Antibody binding to a DUF1289 protein from Comamonas

An arginine on a helix, with leucines and aspartates in the neighbouring turns, is the landmark of this site on the DUF1289 domain-containing protein from Comamonas. The binder is an antibody Fv. All structures and binding effects described here are computed, and none has been measured.

Target sequence: MSCPLPPDALLDKARTVLGQGLLDAHAVEAPPSPCISVCRMDDDRSHCVGCLRTLDELRQWGKSDAATQRQIWGAVLQRCGMAQPTL

Starting design: VH: QVQLQQWGAGLLKPSETLSLTCAVYGVKGLFSIEYWIRQPPGKGLEWIGEILGSKLKLYNPSLKSRVTISVDTSKNQFSLKLSSVTAADTAVYYCARLEFSIRSSDVVIIDIWGQGTMVTVSS VL: DIQMTQSPSSLSASVGDRVTITCRASQSIDNALNWYQQKPGKAPKLLIYAASRLQSGVPSRFSGSGSGTDFTLTISSLQPEDFATYYCQQNYFFSSTFGQGTKLEIK

Predicted complex (target, then binder):
């Protein structure tokens, strides 16, 4: 199973969401979705190439509470950190 | 514990290229941001630029034409090159890393700085 | 380009005083604002992120407030070890800028 490389827009959104404290355990506000308006799955249909969510995570987002949304963000962040671009 | 060690030449002549390297030890986070920051003697901090996720590079617009920040993921190192230096580039240069991880459903932020490298550009 | 203006540039206060330092952004940065402490000869240390979130290990006498363009760092009861220079930093989308710093001197 391969994960697409994170787009620059996703990386900057992750930076902003973390810097605004939206993933902290007791944050009052729900986080914005990882969506960057790129609605295309990778060739294996395992992950969105824009936001790096799985199909299950995409389907769950809108009906999830904020704690679950932050868990989905945690998975997205891990996939961003697992992408290994060269210099 | 995550640690940074930095190195590079500390004395340059005008027009030379500053080259500094920062090694990261003990990587544990989900996501990180690597920074270069400088401080002229007796003056404030200036952001030079950063790398997000070993991919996205952001640069201070005032330095962008002379700055390259790069990463060698196989060595866990990131570097700074600043071309065409003048005396105005004399400063302490810091590498830094902001590391994010999740412990017990909470975000943990680790703020780590290198020891600093004094770079002097002769007149 | 987002400019960050700190005030005052320096101030003197006595142990036990309540101290406030302000930072103003040239445009809205929501709460994407960090505060750093730097002691002479040392690298800076993160105190507060997301305008008001206290970093682990930072004493509770430090607090931050503000959103949009106007931000404040407060030390509720100044201690001798708080002698330092304080910097704000914006980290809004695709950019980062430090304020010019505020030197805090203990009388």
């Amino acid at each position: 199973m391969s994960c697409p490389l994170p787009p620059d827009a996703l990386l900057d959104k992750a930076r902003t969401v973390l810097g605004q404290g939206l993933l902290d355990a007791h944050a009052v506000e729900a986080p914005p979705s990882p969506c960057i308006s790129v609605c295309r799955m990778d060739d294996d249909r395992s992950h969105c190439v824009g936001c790096l969510r799985t199909l299950d995570e995409l389907r769950q987002w809108g009906k999830s509470d904020a704690a679950t949304q932050r868990q989905i963000w945690g998975a997205v962040l891990q996939r961003c950190g697992m992408a290994q671009p060269t210099l | 514990q995550v640690q940074l060690q930095q190195w590079g030449a500390g004395l340059l002549k005008p027009s030379e290229t500053l080259s500094l390297t920062c090694a990261v030890y003990g990587v544990k986070g989900l996501f990180s941001i690597e920074y270069w920051i400088r401080q002229p003697p007796g003056k404030g901090l200036e952001w030079i630029g950063e790398i997000l996720g070993s991919k996205l590079k952001l640069y201070n617009p005032s330095l962008k034409s002379r700055v390259t920040i790069s990463v060698d993921t196989s060595k866990n190192q990131f570097s700074l090159k600043l071309s065409s230096v003048t005396a105005a580039d004399t400063a302490v240069y810091y590498c830094a890393r902001l590391e994010f991880s999740i412990r017990s459903s909470d975000v943990v932020i680790i703020d780590i700085w290198g020891q600093g490298t004094m770079v002097t550009v002769s007149s | 380009d987002i400019q960050m203006t700190q005030s005052p540039s320096s101030l003197s206060a006595s142990v036990g005083d309540r101290v406030t330092i302000t930072c103003r952004a040239s445009q809205s940065i929501d709460n994407a604002l960090n505060w750093y402490q730097q002691k002479p000869g040392k690298a800076p240390k993160l105190l507060i992120y997301a305008a008001s979130r206290l970093q682990s290990g930072v004493p509770s006498r430090f607090s931050g407030s503000g959103s949009g363009t106007d931000f404040t760092l407060t030390i509720s009861s100044l201690q001798p070890e708080d002698f330092a220079t304080y910097y704000c930093q914006q980290n809004y989308f695709f950019s980062s800028t430090f304020g010019q710093g505020t030197k805090l001197e203990i009388k």

Antibody residues are marked HC (heavy chain) or LC (light chain) and numbered sequentially along each chain shown, rather than by an antibody convention. Unmarked residues belong to the target. In the starting model, Arg15 forms a salt bridge with HC Glu50 and hydrogen bonds with the backbone of CDR-L3. Leu11 and Leu18 offer nonpolar surface to the heavy chain, and Asp24, in a loop, meets the light chain. Each design is made from, and compared with, the best design so far.

Design 1. HC Phe100 to Met lowers predicted affinity. Both side chains reach from CDR-H3 to Leu18, but a flexible thioether probably covers the leucine less well than a broad, rigid ring. Nearby, HC Asp106 loses its hydrogen bond to the Ala25 backbone and moves away from Asp24.

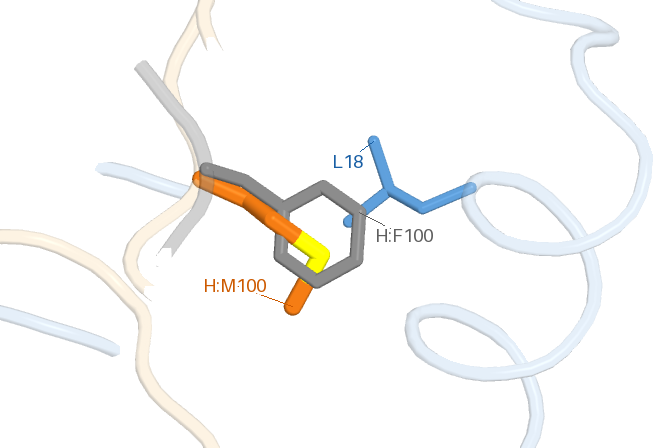
HC Phe100 to Met beside Leu18, with the old side chain in gray, the new one in orange and the target in blue. These views use one predicted model apiece and draw its polar contacts as dashes; only those that persist from model to model count as bonds in the text.

Design 2. HC Ser54 to Arg is predicted to be harmless, though without benefit. The CDR-H2 serine only grazes Pro85, and the arginine finds no lasting partner, as suits a position on the rim. The hydrogen bond from HC Asp106 to Ala25 is again lost. The serine stays.

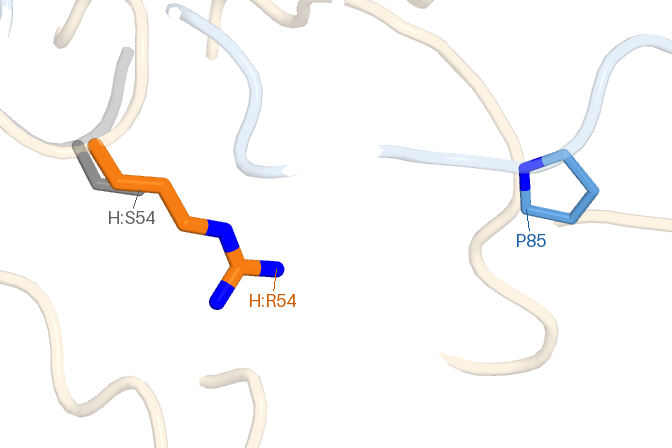
HC Ser54 to Arg, with Pro85 of the target.

Design 3. With LC Arg53 to Leu, predicted affinity falls sharply. This CDR-L2 arginine lies against Asp24, forms a salt bridge with it and hydrogen bonds to the Gly21 backbone. Leucine can supply neither the charge nor the side-chain hydrogen bond, which probably explains the loss. The variant cannot be placed reliably on the target.

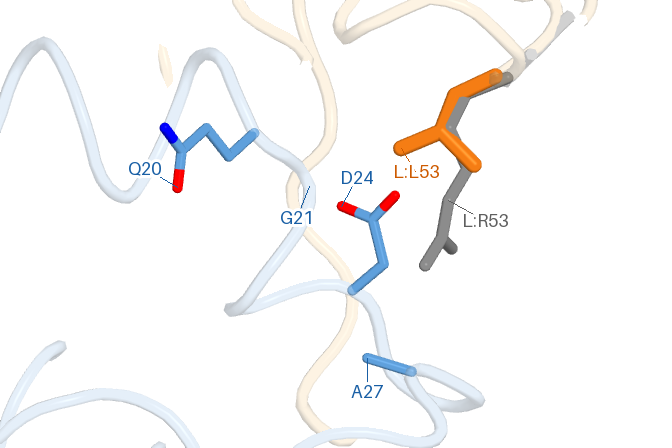
LC Arg53 to Leu, laid onto the earlier pose, with Gln20, Gly21, Asp24 and Ala27.

Design 4. HC Leu56 to Ile is predicted to be harmful. The leucine, in CDR-H2, rests against Asp8 and Leu11. Isoleucine is just as nonpolar but branches closer to the backbone, so shape may be what matters, although the variant's placement is too uncertain to tell.

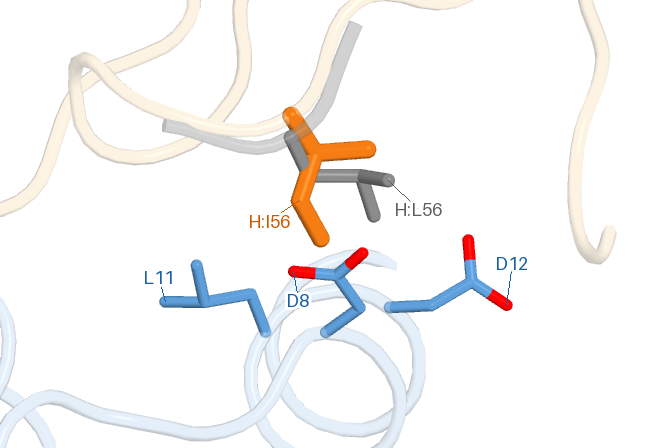
HC Leu56 to Ile, with Asp8, Leu11 and Asp12.

Design 5. LC Asn91 to Asp reduces predicted affinity. An acid near Arg15 might seem attractive, but this CDR-L3 residue binds the arginine through its backbone, and HC Glu50 already provides a countercharge. A second carboxylate may cost more to shield from water than it returns. No dependable model of the complex is available to check this.

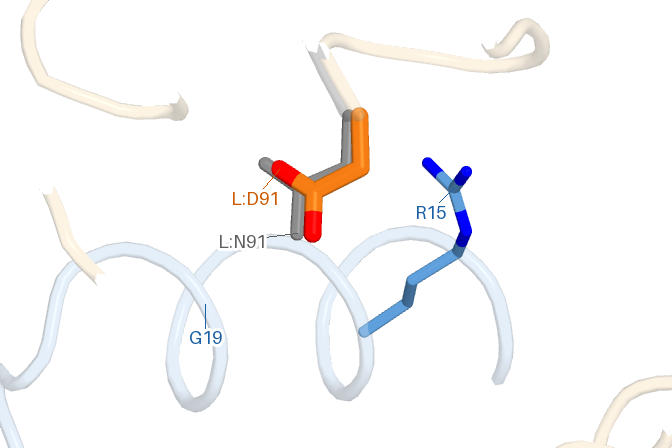
LC Asn91 to Asp, with Arg15 and Gly19.

Design 6. HC Phe100 to Arg causes a large fall in predicted affinity. The ring that covers Leu18 gives way to a charged group, and the binding mode becomes uncertain. The likely cost is that of holding a charge against nonpolar surface.

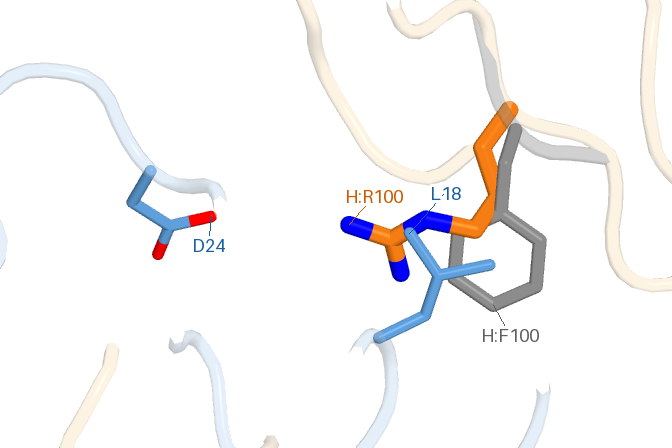
HC Phe100 to Arg, laid onto the earlier pose, with Leu18 and Asp24.

Design 7. HC Leu52 to Trp is predicted to be very harmful. This CDR-H2 leucine fits against both Leu11 and Arg15, a helical turn apart. The much larger indole probably lacks room there, and the variant has no trustworthy bound arrangement.

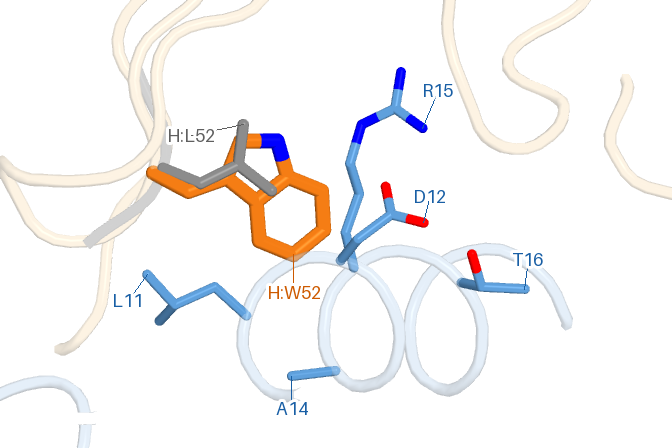
HC Leu52 to Trp, laid onto the earlier pose, with Leu11, Asp12, Ala14, Arg15 and Thr16.

Design 8. HC Ser54 to Asn and HC Phe100 to Asp together lower predicted affinity greatly, leaving the complex poorly defined. The mutations are not tested separately. However, HC position 54 hardly meets the target and tolerates arginine, so suspicion falls on the short, charged aspartate replacing the ring at Leu18.

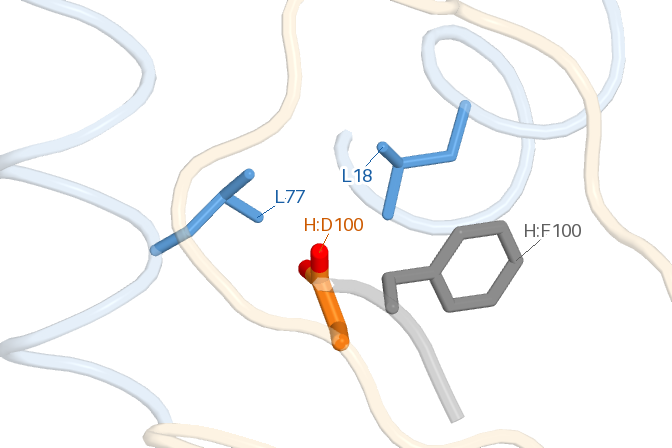
HC Phe100 to Asp, laid onto the earlier pose, with Leu18 and Leu77.

Design 9. LC Ser96 to Gly leaves predicted affinity about level. The CDR-L3 serine just brushes Arg15, and glycine makes no persistent contact. LC Tyr92 loses its backbone hydrogen bond to Arg15, LC Phe93 leaves Thr16 and HC Leu56 leaves Leu11, so these particular contacts appear dispensable. The mutation is not kept.

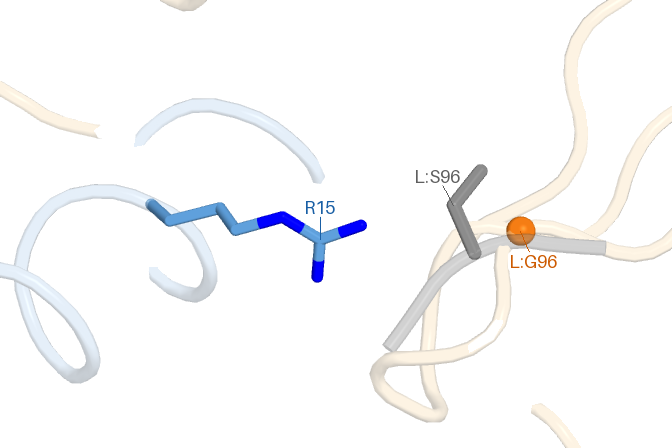
LC Ser96 to Gly, with Arg15.

Design 10. LC Asn91 to Gln with LC Tyr92 to Leu is predicted to be neutral. Both positions give up their backbone hydrogen bonds to Arg15, and LC Phe94 loses its bond to Asp12. In exchange, LC Ser96 hydrogen bonds to Arg15, and LC Leu92 takes over the Thr16 contact from LC Phe93. The gains and losses seem to cancel, and neither mutation is retained.

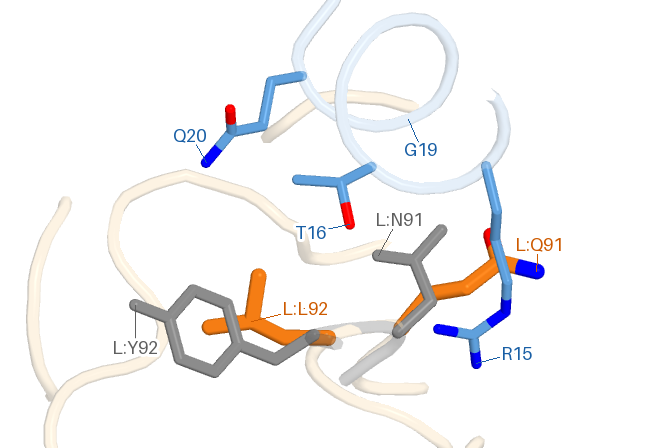
LC Asn91 to Gln and LC Tyr92 to Leu, with Arg15, Thr16, Gly19 and Gln20.

Design 11. With LC Phe94 to Asn, predicted affinity rises. The CDR-L3 phenylalanine lies against Asp12 and bonds to it through the backbone, whereas asparagine only skims Asp12 and Arg15. A backbone hydrogen bond to Arg15 passes from LC Tyr92 to LC Phe93, and HC Ile33 loses touch with the arginine. These contacts do not readily explain the gain, though a small polar residue may suit the charged surroundings better than a ring. This becomes the best design so far.

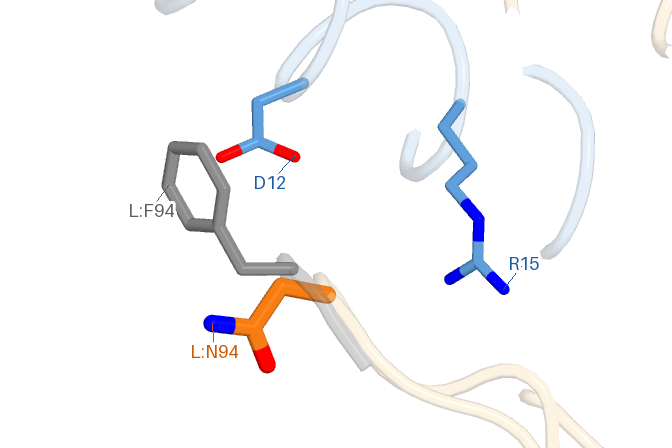
LC Phe94 to Asn, with Asp12 and Arg15.

Design 12. HC Phe100 to Tyr makes little difference to predicted affinity. Tyrosine keeps the contact with Leu18, and its hydroxyl brings no evident advantage. Set beside methionine, arginine and aspartate, this suggests that the position favors an aromatic ring. Phenylalanine remains.

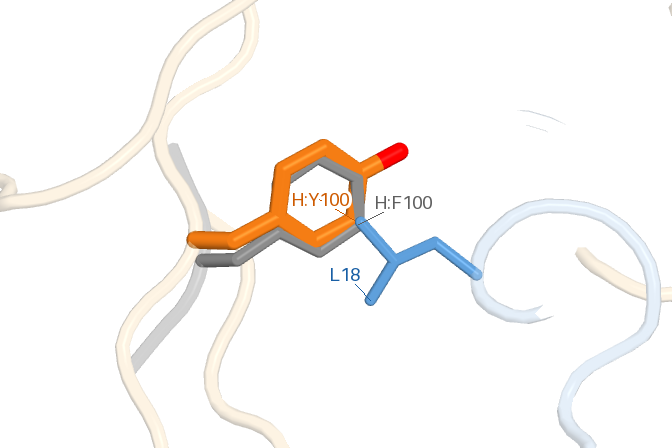
HC Phe100 to Tyr, with Leu18.

Design 13. HC Gly53 to Gln combined with LC Tyr49 to His makes predicted affinity fall steeply. The CDR-H2 glycine sits at the fringe of Cys80 and Gln84, where a side chain might crowd the target. The framework tyrosine lies against Asp24 and hydrogen bonds to it, a reach the shorter histidine may lack. Either mutation could be responsible, and the variant's position on the target is unresolved.

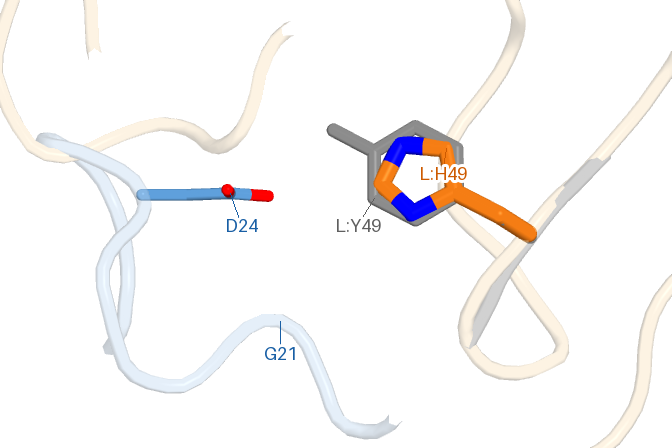
LC Tyr49 to His, laid onto the earlier pose, with Gly21 and Asp24.

Design 14. HC Asp106 to Ser is predicted to be helpful. The CDR-H3 aspartate hydrogen bonds to the Ala25 backbone but holds its negative charge close to Asp24. Serine gives up that bond and nestles against both residues, presumably relieving the repulsion. Its neighbours also engage: HC Ser105 meets Gln71, while HC Val107 gains contact with Leu18 and a backbone-to-backbone hydrogen bond with Leu23. The mutation is carried forward alongside LC Asn94.

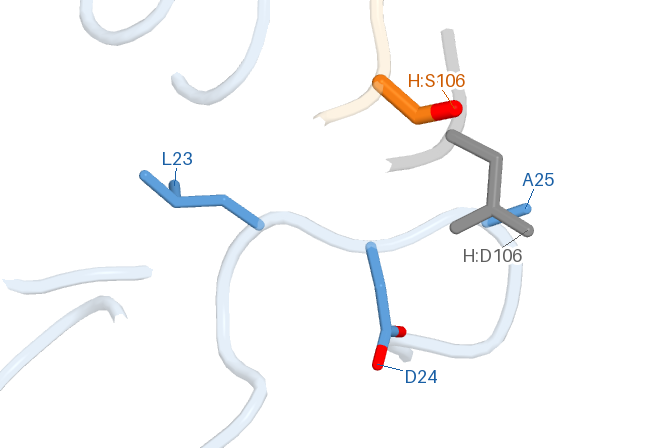
HC Asp106 to Ser, with Leu23, Asp24 and Ala25.

Design 15. HC Arg103 to Leu together with HC Ile110 to Lys raises predicted affinity. Neither original CDR-H3 residue has a stable target contact; afterwards the leucine lightly touches Thr86 and the lysine still has none. The binding pose shifts, however. In CDR-H1, HC Phe31 moves from Leu11, Ala14 and Leu18 to Ala83 and Gln84, and HC Ser32 gains a backbone-to-backbone hydrogen bond with Gly81. The effect is probably indirect, perhaps through the shape of CDR-H3, and cannot be assigned to either mutation alone. Both are kept.

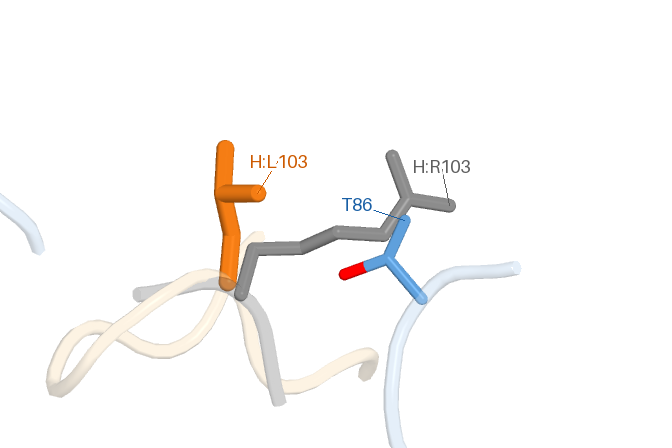
HC Arg103 to Leu, with Thr86.

Design 15 is the best overall, with a confidently modelled interface and a predicted affinity far above that of the start. It carries LC Phe94 to Asn, HC Asp106 to Ser, HC Arg103 to Leu and HC Ile110 to Lys.

Final design: VH: QVQLQQWGAGLLKPSETLSLTCAVYGVKGLFSIEYWIRQPPGKGLEWIGEILGSKLKLYNPSLKSRVTISVDTSKNQFSLKLSSVTAADTAVYYCARLEFSILSSSVVIKDIWGQGTMVTVSS VL: DIQMTQSPSSLSASVGDRVTITCRASQSIDNALNWYQQKPGKAPKLLIYAASRLQSGVPSRFSGSGSGTDFTLTISSLQPEDFATYYCQQNYFNSSTFGQGTKLEIK

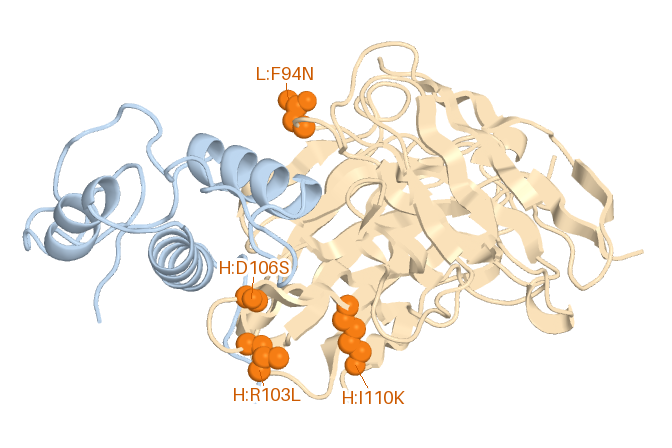
The final complex, with the target in pale blue, the antibody in pale orange and side chains that differ from the start as orange spheres.

For this target, the predictions favor a binder that meets Arg15 with the acid of HC Glu50 and the backbone at LC positions 91, 93 and 95, with small, polar asparagine at LC 94. The helix's nonpolar face is best served by leucines at HC 52 and 56 against Leu11 and an aromatic ring at HC 100 against Leu18, while HC Lys55 pairs with Asp8. At Asp24, the preferred surroundings are a positive charge at LC 53, the hydrogen bond of LC Tyr49 and a small neutral residue at HC 106. In the final model, HC Ser32, HC Phe100 and HC Ile102 also hold the target's tail, from Gly81 to Thr86, through backbone hydrogen bonds. The predictions argue against a charge or methionine at HC 100, tryptophan at HC 52, isoleucine at HC 56, leucine at LC 53, and aspartate at LC 91 or HC 106.